# A nanobody against a DUF1844 protein, change by change

The surface covered by this nanobody lay across the helices of a DUF1844 domain-containing protein from Myxococcota and extended onto neighbouring loops. It was rich in leucines, with small polar residues, prolines and a few aspartates among them.

Target sequence: MAEQSVALGPVDFSTHVLSLASTALIAIGKMPAPDGEPHPVDLETGRHLIDVLGMLEVKTKGNLDEAESKLLGSLIYDLRVAFVDAQKTHGAT

Starting nanobody: QLQLVESGGGLVQAGGSMRLSCAASFNLRYVPMGWHRQAPGKQRELVAKIIGDLTYYADSVKGRFTISRDNTKNTVYLQMNSLKVEDTAVYYCAAEFYMFGATYWGQGTQVTVSS

Co-folded model of the target and the binder:
Amino acid sequence: MAEQSVALGPVDFSTHVLSLASTALIAIGKMPAPDGEPHPVDLETGRHLIDVLGMLEVKTKGNLDEAESKLLGSLIYDLRVAFVDAQKTHGAT
Amino acid sequence: QLQLVESGGGLVQAGGSMRLSCAASFNLRYVPMGWHRQAPGKQRELVAKIIGDLTYYADSVKGRFTISRDNTKNTVYLQMNSLKVEDTAVYYCAAEFYMFGATYWGQGTQVTVSS
Repeated sequence: MAEQSVALGPVDFSTHVLSLASTALIAIGKMPAPDGEPHPVDLETGRHLIDVLGMLEVKTKGNLDEAESKLLGSLIYDLRVAFVDAQKTHGAT
Repeated sequence: QLQLVESGGGLVQAGGSMRLSCAASFNLRYVPMGWHRQAPGKQRELVAKIIGDLTYYADSVKGRFTISRDNTKNTVYLQMNSLKVEDTAVYYCAAEFYMFGATYWGQGTQVTVSS
């Protein structure tokens, strides 16, 4: 497959927060990284990214459409649950 | 390891319908996913994108194509209706890992629309 040199596409809120969420999942060992390399679990980075999403939820209150608000809320919930699970799996070692 | 596997392409008559599938080896709920296409001699162009529950379509396919996702099967679909000869292209599934500066591509599936 030939990889084209293209721009990252249009900026939008949902793409950004989804990308932060997937990066947090990669950091806590819940999703493989796109480079195909093993990465050590980094709970500190994962927590930081989840906290960034929480900060964004506060800062954007009243300025998101329904779909954006629902996505952000569901991501934060899912990530916090995944983080607690990752702590049980990796934090004890 | 990341894998995207497209299927469902082939030959179809103009006015017909076809559904493309893209099976992922990862939880695609958390990754912006899309379909792109490349006709011979042309640049690859975005066809449709799904980001959470949000969808986006190129003007040339709006109203005819529908992108959807089945999280239980880790699969993204492109339903293509009212196909035109101009829709003939190789269709690629893409996963965007924006924070890594990377787009991960499938191998592509040929769609040929005959008049």

All structures and binding outcomes here were computed, and none was measured in an assay. Residues were numbered sequentially along each chain, without an antibody numbering scheme. Each round compared a variant with the working design, meaning the best-ranked sequence up to that point.

## Round 1: R29→I/D53→I

Binder R29, in CDR1, formed a salt bridge with target D78, while D53, in CDR2, grazed target K70. Against the working design, R29→I/D53→I was predicted to bind more weakly and was set aside. The variant could not be placed reliably on the target. Removing two charges near oppositely charged partners may have hurt, but neither change was tested alone.

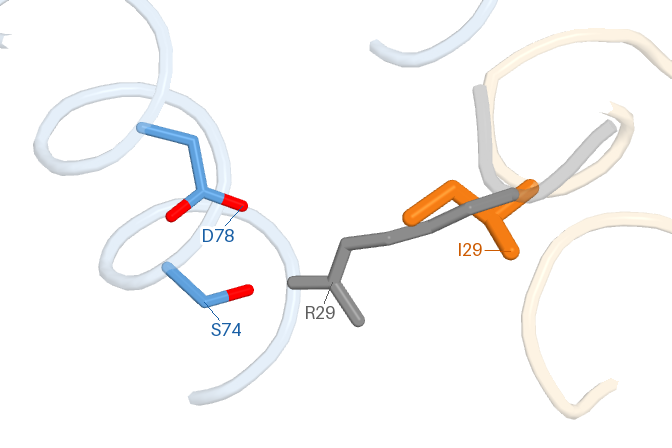
R29→I near target S74 and D78, with the old side chain gray, the new one orange and target residues blue. The close-ups each come from a single predicted structure, whose polar contacts are dashed; the text counts only contacts that most of the models share.

## Round 2: Y30→F/F97→L

Binder Y30, in CDR1, lay against target S22, L25, L75 and D78 and hydrogen-bonded to that aspartate. F97, in CDR3, met target I26 and P34. Given Y30→F/F97→L, the binder was expected to bind worse, and the pair was dropped. Its pose was uncertain. Phenylalanine lacks the hydroxyl for that hydrogen bond and leucine offers less surface than a ring, so either change could have been responsible.

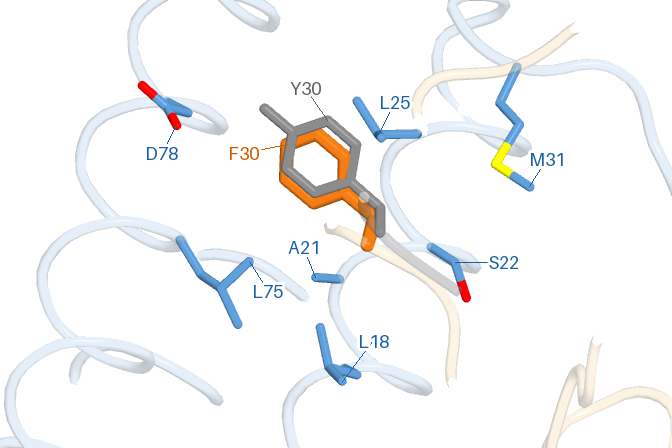
Y30→F among target S22, L25, L75 and D78.

## Round 3: Y30→K/Y98→E

Charges replaced two binder tyrosines: Y30, beside target L25, L75 and D78, and Y98 of CDR3, which touched target L8, H16 and S19. The computed outcome was negative for binding, so the working design stood. No dependable complex emerged. Lysine could in principle pair with target D78, but that probably did not repay the loss of two rings from partly nonpolar sites.

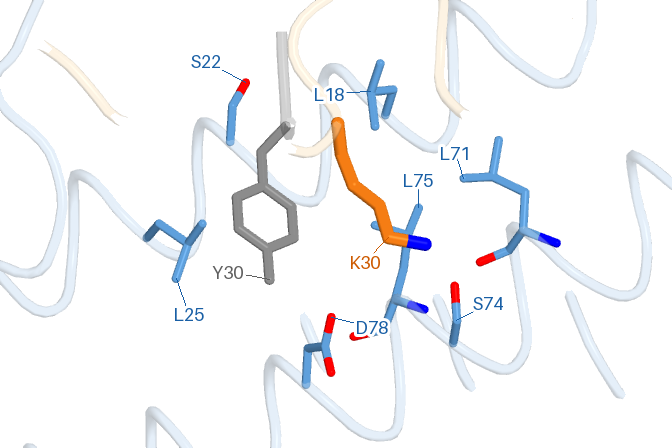
Y30→K laid onto the earlier design's pose, near target L25, L75 and D78.

## Round 4: N27→S

Binder N27, in CDR1, made only glancing contact with target M31. As a result of N27→S, predicted affinity was lost, and asparagine stayed. The variant's position on the target was unresolved, and so faint an original contact did not explain the loss.

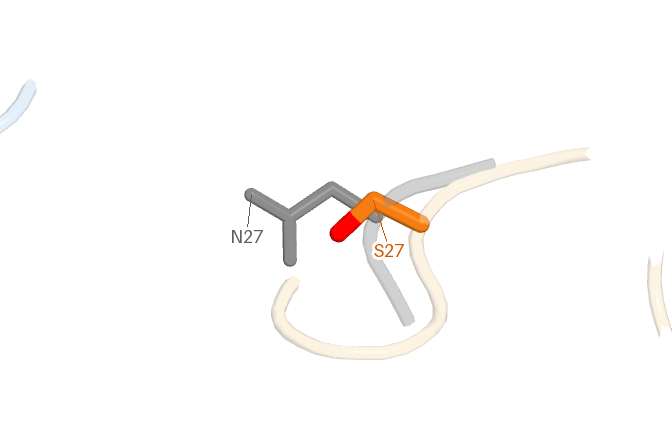
N27→S, with no target residue close enough to be drawn.

## Round 5: D53→Y/M99→W

Binder D53 brushed target K70, and M99, in CDR3, rested on target S19 and L20. With D53→Y/M99→W installed, the nanobody was modelled as a roughly equivalent binder, and the changes were not kept. Y53 lay against target K70 and L71, and W99 retained the methionine's partners, but binder Y30 lost touch with target S22. Both sites apparently had room for a ring, without net benefit from the pair.

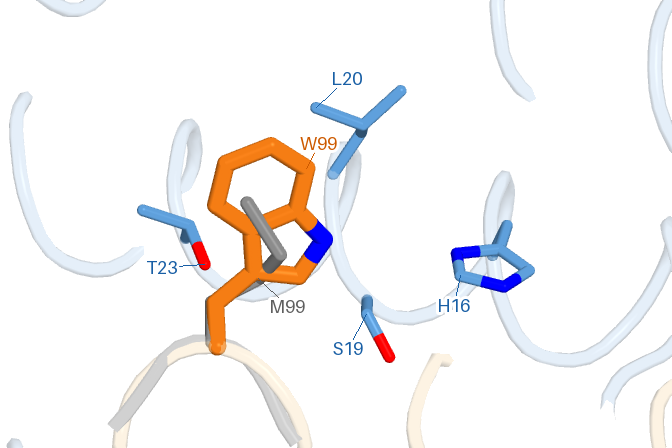
M99→W beside target H16, S19, L20 and T23.

## Round 6: F97→I

The ring of binder F97 spanned target I26, on a helix, and P34, in a loop. The F97→I variant was assessed, and its predicted binding was weaker than that of the working design, which remained in place. No trustworthy pose was obtained. Since isoleucine is also hydrophobic, this single change suggested that the ring's reach or flat shape mattered.

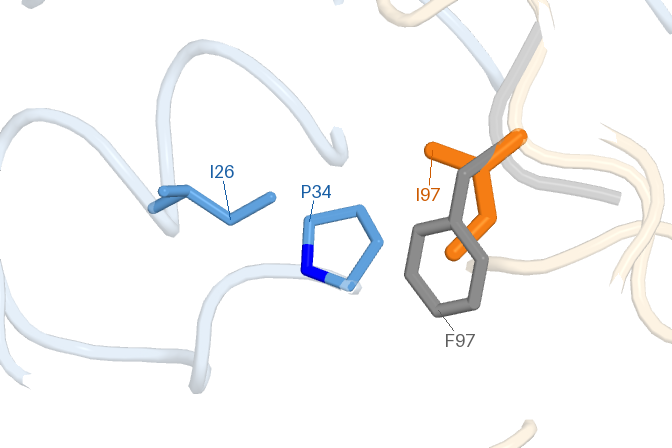
F97→I beside target I26 and P34.

## Round 7: Y30→R/E96→R

Binder Y30 held its hydrogen bond to target D78 amid leucines, while E96, in CDR3, only just reached target L8. Compared with the working design, Y30→R/E96→R gave weaker predicted binding and was discarded. The new contacts could not be established. Both arginines would have stood near target leucines, where shedding water from a charge was probably costly.

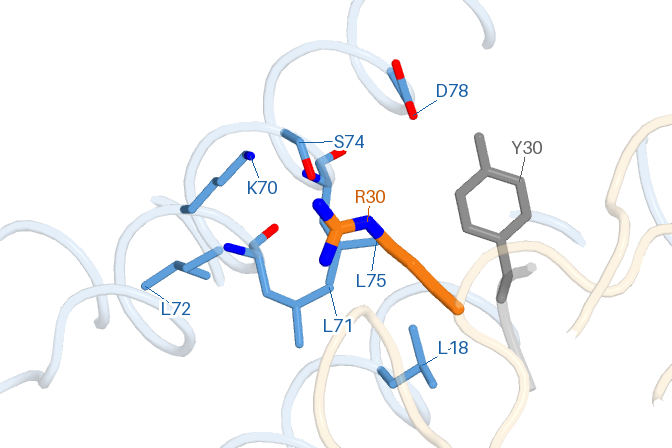
Y30→R laid onto the earlier design's pose, near target L18, L71, L75 and D78.

## Round 8: E96→V/Y98→L

Binder E96 skimmed target L8, and Y98 covered target L8, H16 and S19. Given E96→V/Y98→L, the nanobody was expected to bind better, and it became the working design.

V96 still touched target L8 only lightly, and L98 kept just S19, but a salt bridge appeared between binder K49 and target D12. Removing a charge near a leucine and trimming a bulky ring may have let the surfaces settle together more favorably. The share of each change was unknown.

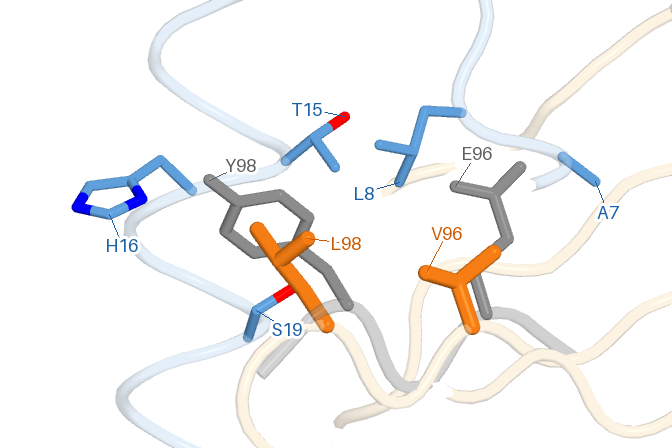
Y98→L and E96→V near target L8, H16 and S19.

## Round 9: P32→S/F100→M

Binder P32, in CDR1, sat against target T15 and L18, and F100, in CDR3, against target I26, A33 and P34. The computed outcome of P32→S/F100→M was strongly negative for binding, and neither change was retained. The model gave no clear arrangement. Two rigid, nonpolar rings had given way to more flexible residues, plausibly loosening two patches at once.

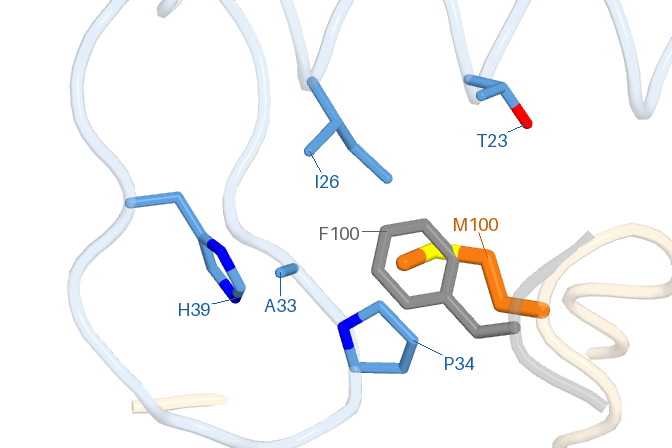
F100→M near target I26, A33 and P34.

## Round 10: F97→L/Y104→L

In CDR3, binder F97 contacted target I26 and P34, while Y104 lay at the fringe of that proline. As a result of F97→L/Y104→L, much predicted affinity was lost, and both rings stayed. The leucines' contacts were undetermined. Aromatic faces associate well with proline, and the result fitted the preference for a ring at position 97 in round 6, although Y104 may also have contributed.

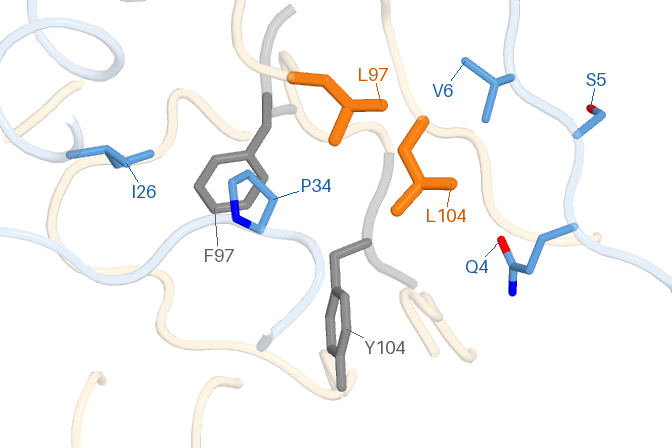
F97→L and Y104→L with target Q4, V6, I26 and P34.

## Round 11: P32→R/M99→L

Binder P32 touched target T15 and L18, and M99 now lay along target S19, L20 and T23. With P32→R/M99→L installed, the nanobody was predicted to be an inferior binder and was passed over. It had no well-defined pose. A long, charged arginine may have fitted poorly in the proline's place, or branched leucine may have followed the helix less well than methionine.

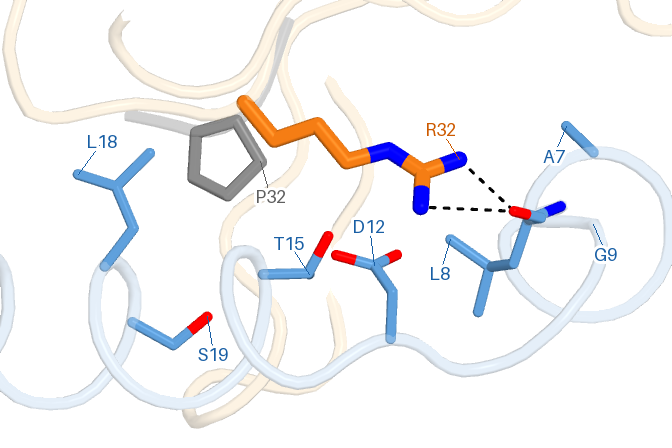
P32→R near target L8, D12, T15 and L18.

## Round 12: N27→F/P32→A

Both changes fell in CDR1, where binder N27 grazed target M31 and P32 met target T15 and L18. Predicted binding of the N27→F/P32→A variant was weaker than that of the working design, which was retained. Its placement remained doubtful. Alanine lacks proline's backbone restraint and some of its surface, a possible cause, but position 27 had also been sensitive on its own.

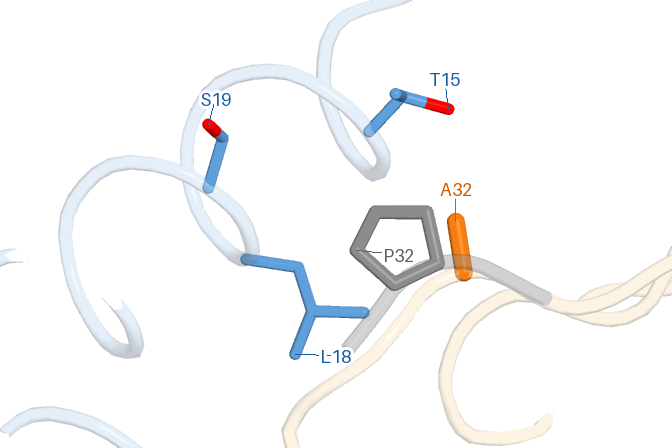
P32→A beside target T15, L18 and S19.

## Round 13: Y56→D/F100→Y

Binder Y56, in CDR2, leaned on target P10, and F100 on target I26, A33 and P34. Against the working design, Y56→D/F100→Y was stronger in predicted binding, and both changes were carried forward.

D56 had no lasting target contact, while Y100 touched target T23, I26 and P34. Elsewhere, binder P32 and L46 gained contact with target L8, and binder H36 hydrogen-bonded to the backbone of target A7. The gain may have come from better seating of the target's N-terminal stretch against the framework, though it could not be assigned to either change.

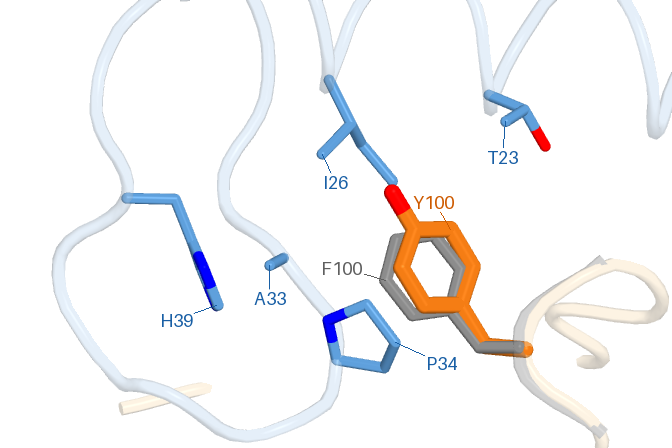
F100→Y near target T23, I26 and P34.

## Round 14: R29→L/Y30→E

Both binder residues engaged target D78, R29 through a salt bridge and Y30 through a hydrogen bond, with its ring against target S22, L25 and L75. Given R29→L/Y30→E, the nanobody was expected to bind far worse, and the pair was rejected. The pose shifted, leaving L29 in faint contact with target M31 and E30 with target L18. Glutamate probably forfeited the ring's packing and was repelled by target D78.

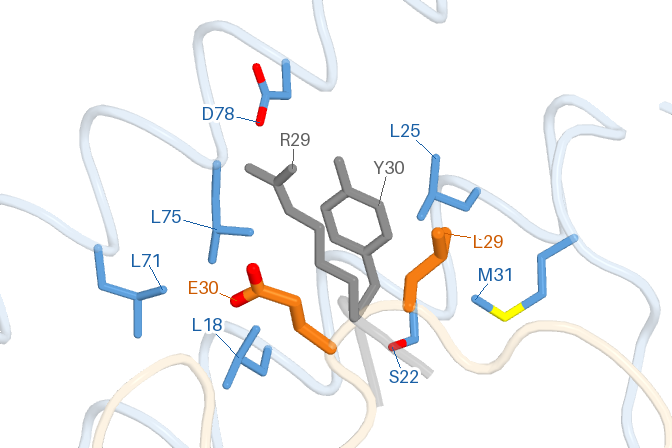
Y30→E and R29→L with target L18, M31, L75 and D78.

## Round 15: Y30→D/M99→Q

Binder Y30 occupied the leucine-lined site by target D78, and M99 ran along target S19, L20 and T23. The computed effect of Y30→D/M99→Q on binding was strongly negative, leaving the working design unchanged. No reliable structure was available. A short acid near target D78 and a polar amide near target L20 were both plausible mismatches.

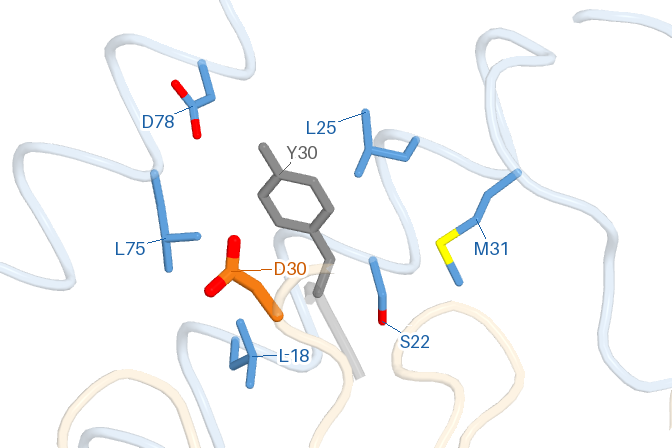
Y30→D laid onto the earlier design's pose, near target S22, L25, L75 and D78.

## Round 16: K49→F/V96→F

Binder K49, in CDR2, lay against target L8, hydrogen-bonded to its backbone and formed a salt bridge with target D12. Binder V96 by now also pressed on that leucine. As a result of K49→F/V96→F, predicted affinity fell sharply, and the variant was dropped. Its binding geometry was uncertain. Phenylalanine could supply neither of the lysine's polar bonds, and two new rings may have crowded target L8.

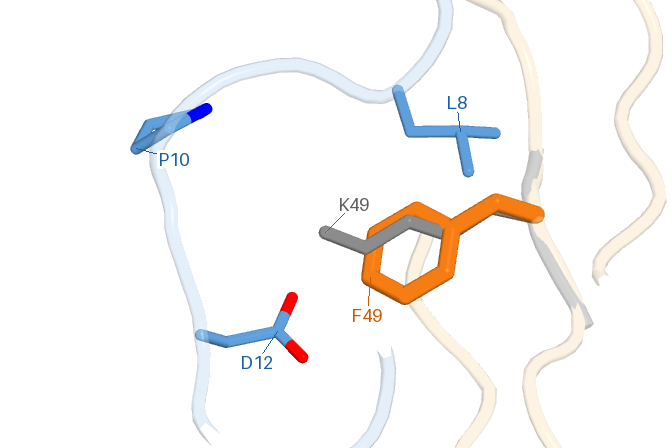
K49→F laid onto the earlier design's pose, near target L8, P10 and D12.

## Round 17: R29→Y

Binder R29 still formed its salt bridge with target D78. With R29→Y installed, the nanobody was predicted to be a far superior binder and became the working design.

Y29 itself only brushed target L18. However, binder Q1 gained contact with target D35, binder L2 formed a backbone-to-backbone hydrogen bond with target P34, and binder L54 reached target L71, while binder Y100 lost target P34. The tyrosine's own contact did not explain so large a gain, which may have reflected a better overall fit. The salt bridge was evidently dispensable here, cautioning against blaming its loss alone for rounds 1 and 14, where aliphatic replacements came with second changes.

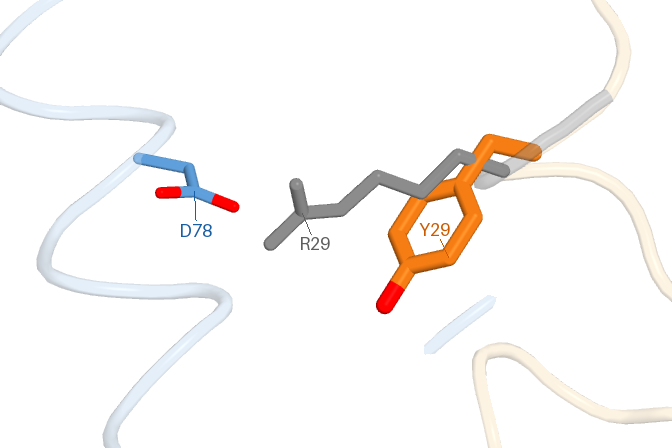
R29→Y near target D78.

## Round 18: Y30→R/Y100→F

Binder Y30 touched target L18, S22, L25 and L75 and hydrogen-bonded to D78, while binder Y100 rested on target I26. When the Y30→R/Y100→F variant was assessed, its predicted binding was weaker than that of the working design, and it was not adopted.

R30 kept the leucine contacts and formed a salt bridge with target D78 but lost S22. F100 met target I26, A33, P34 and H39, and binder T103 reached target A7. The added contacts did not account for the decline. Arginine may have suited the leucines less well than tyrosine, or the hydroxyl at position 100 may have mattered.

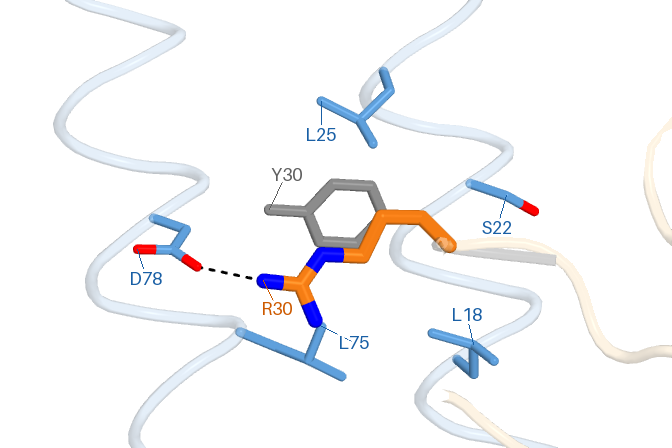
Y30→R among target L18, S22, L25, L75 and D78.

## The resulting design

The round 17 variant ranked best overall, carrying R29→Y/Y56→D/E96→V/Y98→L/F100→Y. It was predicted to bind far better than the start, and its interface was modelled with confidence.

Final nanobody: QLQLVESGGGLVQAGGSMRLSCAASFNLYYVPMGWHRQAPGKQRELVAKIIGDLTDYADSVKGRFTISRDNTKNTVYLQMNSLKVEDTAVYYCAAVFLMYGATYWGQGTQVTVSS

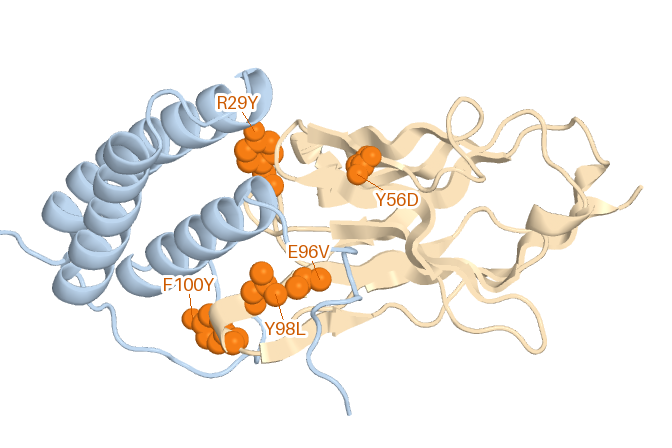
The whole final complex, with the target pale blue, the binder pale orange and side chains that differ from the start as orange spheres.

## What this target wanted from a binder

On the target's helices, the predictions favored tyrosine at binder position 30, offering a ring to the leucines and a hydroxyl to target D78, and proline at binder position 32 against target T15 and L18. Every variant replacing either ranked lower, though each also carried a second change. Between target I26 and P34, they favored an aromatic ring at binder position 97, a preference supported by a single change, with tyrosine nearby at 100.

Around target L8 and D12, the favored binder combined K49, for its polar bonds, with modest nonpolar side chains at 96 and 98. Methionine served at binder position 99, where tryptophan was tolerated in one pairing, and D56 was only ever introduced together with Y100. Single changes favored tyrosine over arginine at 29 and asparagine over serine at 27, although neither preferred residue made much contact.

The predictions argued against variants that put a charge at binder position 30, exchanged the rings at 97 or 100 for nonaromatic chains, or placed bulky rings at both 49 and 96. Overall they favored well-fitted nonpolar contact supported by a few polar bonds, and an extra contact or salt bridge was no assurance of stronger predicted binding.